The target was a BrnT family toxin from Mycobacteriaceae, possibly a single domain of the full protein. The site on it brought together a short helix near the C-terminus, the tail that follows it, and a neighbouring patch of strands and loops.

The target had this sequence: MAMIWDTDRDEHLARHGVTIAQAEEALADPDRVVFIPDYKSKSGRSIRTIGFSSSFGDVLAVFTVQFEGDVYGLTAFRADKRDRGHYIEGGY

The binder, a nanobody of 115 residues, started as: QLQLVESGGGLVQAGGSMRLSCAASRNIRLSKVGWHRQAPGKQRELVAKILGDDTYYADSVKGRFTISRDNTKNTVYLQMNSLKVEDTAVYYCAARDLLTGQDYWGQGTQVTVSS

The predicted pose of the binder on its target:
Amino acid sequence: MAMIWDTDRDEHLARHGVTIAQAEEALADPDRVVFIPDYKSKSGRSIRTIGFSSSFGDVLAVFTVQFEGDVYGLTAFRADKRDRGHYIEGGY
Amino acid sequence: QLQLVESGGGLVQAGGSMRLSCAASRNIRLSKVGWHRQAPGKQRELVAKILGDDTYYADSVKGRFTISRDNTKNTVYLQMNSLKVEDTAVYYCAARDLLTGQDYWGQGTQVTVSS
């Protein structure tokens, strides 16, 4: 299973002040909280991961989709109050 | 290595208040810090957690206990109000370093609530 970011994703994430590297830090966070599917997904296919990014300095919400054995990065932004609540409740 | 030292425990009457402190040996800004407690013969249980400005409380202490932090002192506090005999336990400070995933525990401080 590979993580793939299409060529336009760095500019898309930059509109939220996030780099792909920061999103990947959040995806790798051992304390991450994952919703499969994302509870706001219109398609029912997106995955919401709430994780801490050390280089961003805060908790991010990162959105991905699984397709044909690969994982595609969609977007990421600073976690809102609801998702921050999920994050602090979970983990250790 | 991160060292955590609890202080502020002791004997208090039911209905009283007490504040615990957890002093960290280095910056804890990127750590999820929490208070756990263990009464005799019981399993250790989470009391409260803090990361940045976000907090979480066990249902048994909501509205009575407040967790807070002072980053300039690398210290996390647990303000305990309206104490009950059932709050009697050894209280432990714990931290998870979010960079490394490592957990650290303090030695604990005894809180005894008398009726």

Residues are numbered straight along each chain, without an antibody numbering scheme. At the start, the nanobody's CDR2 lay against the target's helix, from Arg84 to Glu89, while CDR1 and CDR3 both reached the target's Phe52, Asp31 and terminal Tyr92.

Every structure and outcome here was computed, with each verdict coming from a prediction model's score for the interface and none from an experiment. Each design made one replacement in the best sequence up to that point, which we will call the parent sequence.

Let us begin in CDR1 with L30Y, where the binder's leucine had rested against the target's Phe52. Computed binding went up, and this design became the parent sequence. Tyr30 kept that contact and also reached the target's Gly57. Glycine leaves its backbone exposed, so the longer, flat side chain probably covered surface that leucine could not.

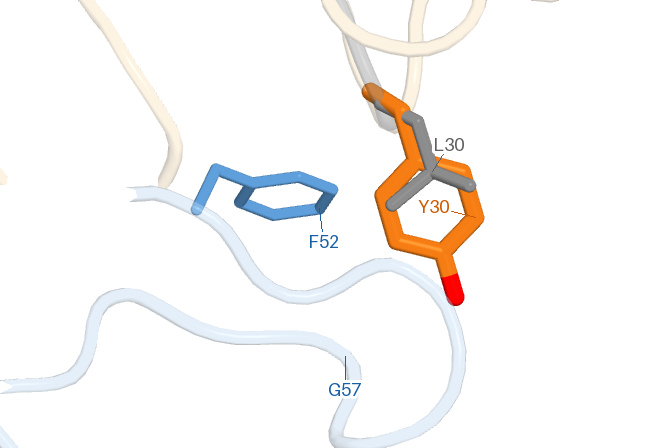
L30Y beside target Phe52 and Gly57, with the old side chain gray, the new one orange and the target's residues blue. Only one of the repeated predictions is pictured each time, with dashes for its possible hydrogen bonds; the text counts only contacts that most of the models share.

The replacement Y56G removed a CDR2 tyrosine that had lain across the target's Ile88 and Glu89. By the score, this design was far inferior, and it was dropped. The nanobody could no longer be placed on the target with confidence. Presumably the ring had provided important cover for the helix, although glycine may also have loosened the binder's backbone.

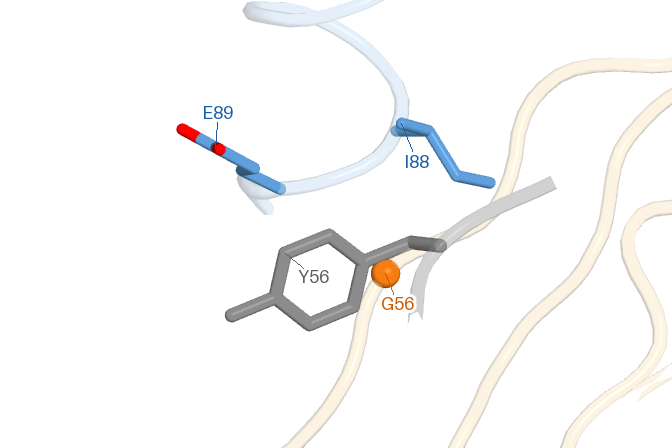
Y56G shown with target Ile88 and Glu89.

Also in CDR2, L51D put aspartate in place of a leucine that had touched the target's Tyr87. Computed binding fell sharply, so the parent sequence stayed. No reliable arrangement of the complex emerged. A charged group is costly to strip of water, and a position against an aromatic ring probably offered little in return.

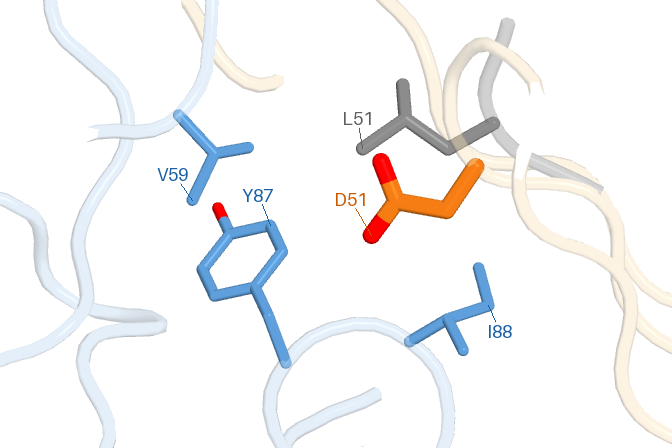
L51D superimposed on the parent's pose, near target Val59, Tyr87 and Ile88.

What about L51I, which exchanged that same leucine against the target's Tyr87 for its isomer? The design scored far below the parent sequence and was set aside. Its placement was too uncertain for us to read contacts. Isoleucine is just as greasy but branches closer to the backbone, which suggests that shape mattered here as well as hydrophobicity.

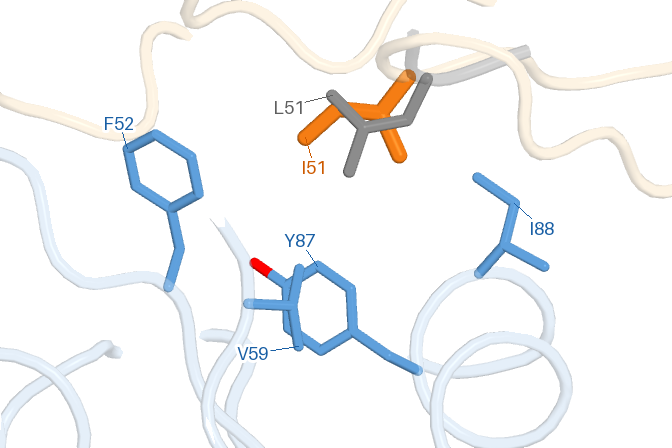
L51I among target Phe52, Val59, Tyr87 and Ile88.

One position along, G52F replaced a CDR2 glycine that had made no consistent contact with the target. This design was superior by the score and was carried forward. The binder's new Phe52 met the target's Asp58 and the target's own Phe52, which happens to share its number. Binder Leu51 gained contact with target Ile88, and binder Leu99 with target Phe52, while the binder's Lys32 and Leu98 drew away from Ile88 and Asp31, respectively. The ring probably filled vacant space over the strands.

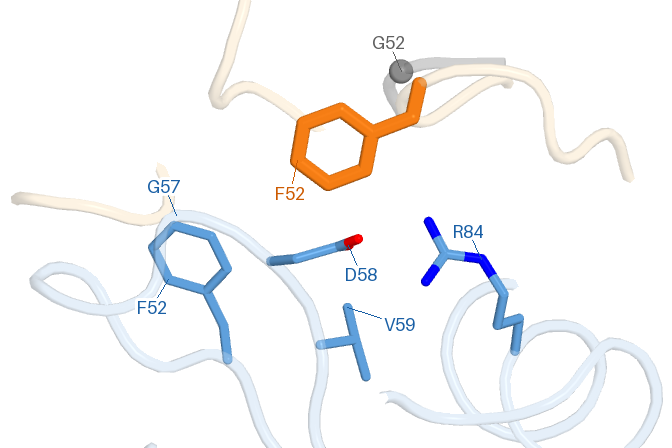
G52F with target Phe52, Gly57, Asp58, Val59 and Arg84.

In CDR3, D103N neutralized an aspartate that had only grazed the target's Tyr92. Computed binding rose, and Asn103 joined Tyr30 and Phe52 in the parent sequence. The asparagine's contact was just as faint. Around the target's Asp31, binder Arg96 added close contact and binder Lys32 lost its salt bridge. These shifts do not clearly explain the gain, though removing a negative charge near the target's terminal carboxylate may have helped.

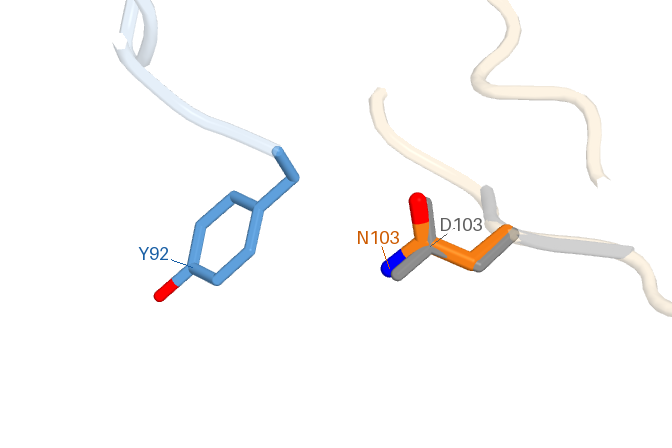
D103N near target Tyr92.

Now consider K32N in CDR1. In this parent sequence, the lysine had lain along the target's Ile88 and Tyr92 and hydrogen-bonded to the backbone of Gly90 and Tyr92. Computed binding went down, and lysine was retained. Asn32 bonded to the backbone of Ile88 and still touched Tyr92, with a backbone hydrogen bond there too. The binder's Ala94 gained a backbone bond to Tyr92, but its Tyr56 came off Ile88. Lysine's reach and positive charge probably suited the tail better than a short amide did.

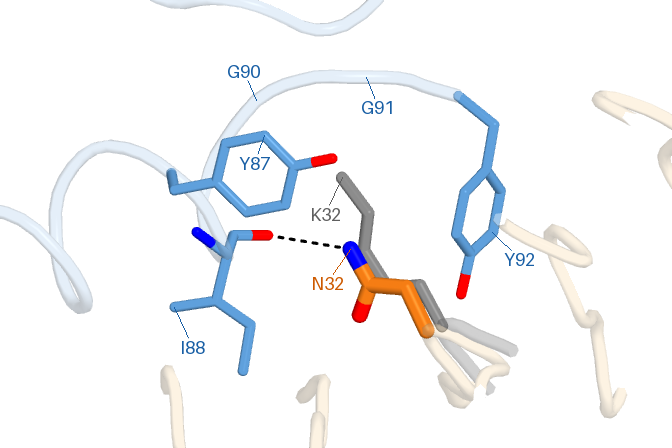
K32N with target Tyr87, Ile88, Gly90, Gly91 and Tyr92.

With L51E we return to the CDR2 leucine, which by then touched both Tyr87 and Ile88 of the target. The score put this design far behind, and it was discarded. The prediction settled on no convincing complex. Glutamate is longer than aspartate, but it likely posed the same problem of a charge pressed against nonpolar surface.

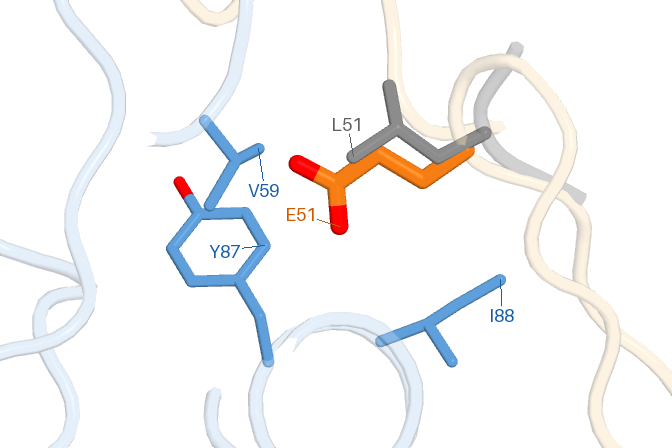
L51E overlaid on the parent's pose, with target Val59, Tyr87 and Ile88.

The replacement Y30L restored the starting residue where the binder's tyrosine had covered target Phe52 and Gly57. Computed binding dropped steeply, so Tyr30 stayed. Leucine held on to Phe52 alone, supporting the idea that reaching Gly57 was useful. This loss was larger than the earlier gain, perhaps because the binder's Phe52 now shared that patch and benefited from a neighbouring ring.

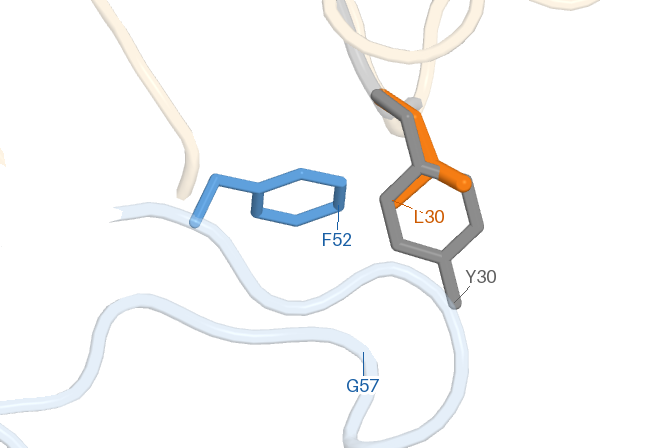
Y30L next to target Phe52 and Gly57.

In CDR3, L98Y put tyrosine in place of another leucine that had leaned on the target's Phe52. The result was much inferior by the score and was not kept. Tyr98 touched target Phe52 and Ser54, but binder Leu99 lost both of those contacts, and binder Leu51 lost target Ile88. The binder's Lys32 regained its salt bridge to Asp31 and engaged Tyr87. The larger ring seems to have displaced its neighbour, at a cost the new contacts did not repay.

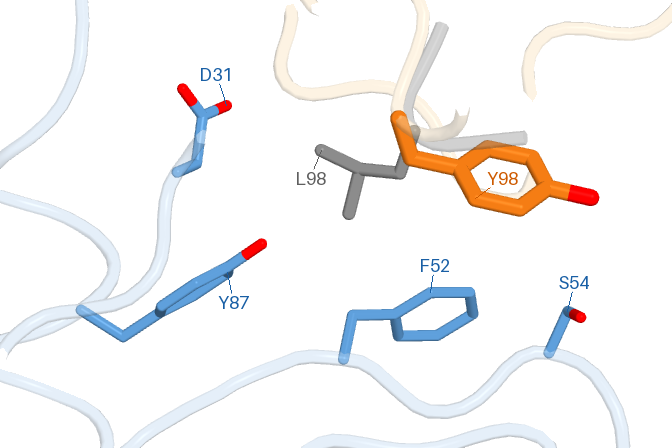
L98Y with target Asp31, Phe52, Ser54 and Tyr87.

Next, Y56D placed aspartate where the binder's tyrosine had covered the target's Ile88 and Glu89. Computed binding declined, leaving the parent sequence in place. Asp56 gave up the packing and brought its negative charge close to Glu89. Repulsion probably contributed, but glycine had also fared badly here in an earlier parent, so the missing ring is the likely common cause.

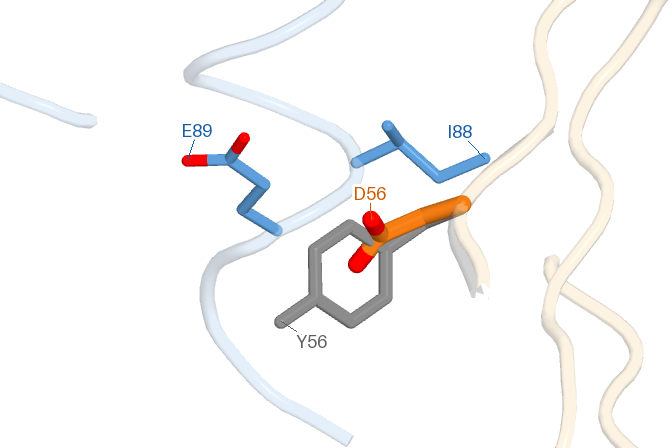
Y56D beside target Ile88 and Glu89.

The design with K32E reversed the charge of the binder lysine that had touched target Ile88 and Tyr92 and bonded to the tail's backbone. It suffered a large fall in computed binding and went no further. There was no trustworthy pose to inspect. Glutamate cannot donate hydrogen bonds to backbone carbonyls, and it may have been repelled by the target's Asp31 and C-terminus.

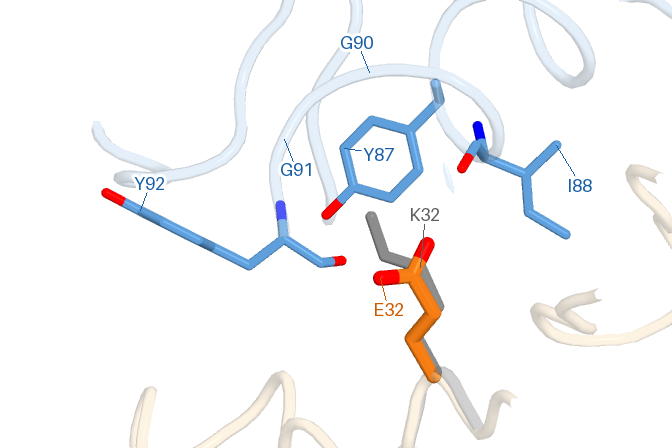
K32E placed on the parent's pose, near target Tyr87, Ile88 and Gly90 to Tyr92.

Another lysine, in CDR2, was replaced in K49L. It had pressed on the target's Ile88 and hydrogen-bonded to the backbone of Ile88 and Glu89. Computed binding was essentially unchanged, and the parent sequence kept its lysine. Leu49 lost the hydrogen bonds but touched both Ile88 and Tyr92. Elsewhere in the binder, Leu46 reached Tyr92, Lys32 bonded to the backbone of Ile88, and Tyr56 lost touch with Ile88. The new contacts apparently offset the lost ones.

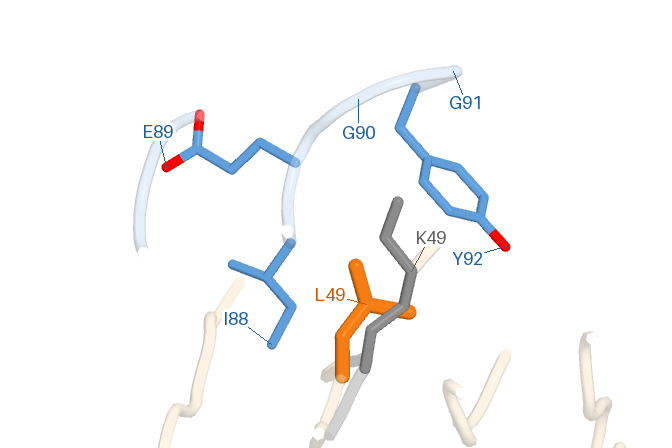
K49L alongside target residues Ile88 to Tyr92.

At the same position, K49Y substituted tyrosine for the lysine that had held the backbone of target Ile88 and Glu89. This design proved far inferior by the score, and Lys49 remained. The model could not dock it with any certainty. Since leucine had been tolerated, lost charge is an unlikely explanation on its own; more plausibly, the rigid ring did not fit beside the end of the helix.

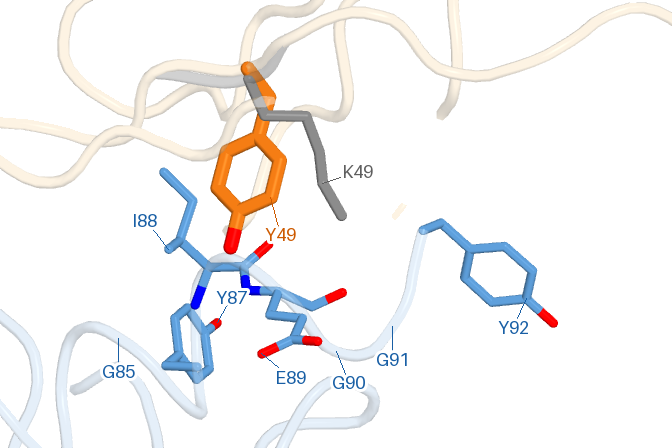
K49Y superimposed on the parent's pose, with target Gly85 and Tyr87 to Tyr92.

Staying in CDR2, D54F replaced an aspartate that had sat against the target's Arg84 and formed a salt bridge with it. Computed binding went down by a wide margin, so the aspartate was kept. Phe54 lay against target Lys81 and Arg84, and binder Lys49 gained a hydrogen bond to the backbone of target Gly91. Contact with two basic side chains was seemingly a poor substitute for a complementary charge.

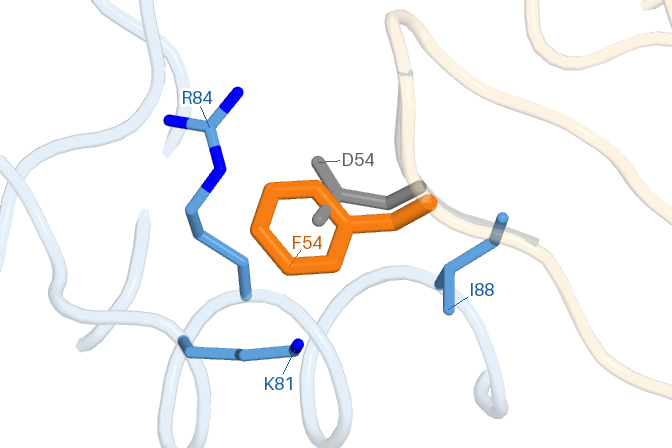
D54F with target Lys81, Arg84 and Ile88.

The replacement I50E introduced glutamate at a CDR2 isoleucine that had scarcely brushed the target's Ile88. By the score it was inferior, and it was not adopted. Glu50 was equally marginal to the interface. The binder's Lys49 gained a bond to the backbone of Gly91 and its Phe52 reached Val59, while its Leu51 lost Ile88. The contacts leave the cause unclear, though a charge here may have disturbed the support for CDR2.

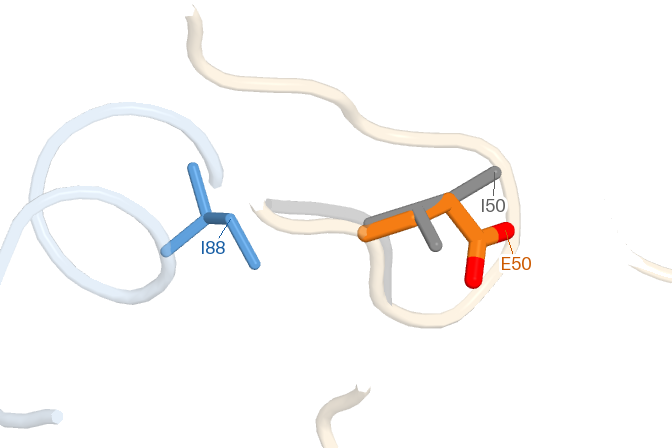
I50E near target Ile88.

The best design overall therefore carried L30Y, G52F and D103N. Its computed binding was far above that of the start, and its interface was predicted with moderate confidence.

Its sequence was: QLQLVESGGGLVQAGGSMRLSCAASRNIRYSKVGWHRQAPGKQRELVAKILFDDTYYADSVKGRFTISRDNTKNTVYLQMNSLKVEDTAVYYCAARDLLTGQNYWGQGTQVTVSS

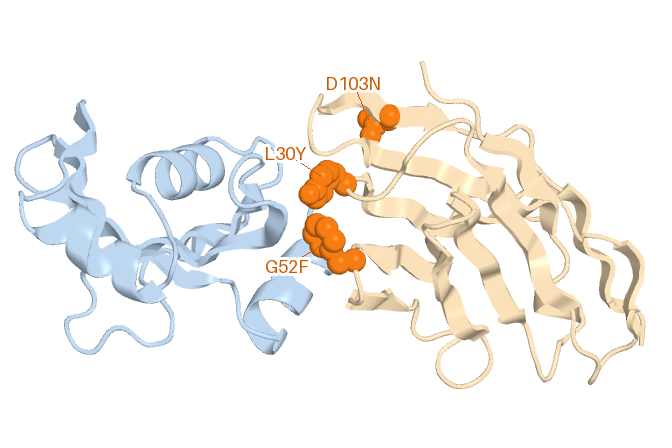
The whole final complex, with the target pale blue, the binder pale orange and the side chains changed by L30Y, G52F and D103N as orange spheres.

So what did this target want from a binder? Over the strand patch around the target's Phe52, the predictions favored aromatic rings at binder positions 30 and 52, with leucine preferred to tyrosine at 98. Along the target's helix, they favored binder Leu51 against Tyr87 and Ile88, binder Tyr56 over Ile88 and Glu89, and binder Asp54 opposite Arg84. At the target's tail, they preferred a long, positive hydrogen-bond donor, the binder's Lys32, with neutral Asn103 nearby, and accepted either lysine or leucine at 49.

The predictions argued against acidic side chains at binder positions 32, 50, 51, 56 and 103, against rings at 49, 54 and 98, and against removing the ring at 56. At position 51, even isoleucine was disfavored. Extra bulk improved computed binding where it seemed to cover open surface, and lowered it where it appeared to crowd a neighbour or cost the salt bridge to the target's Arg84.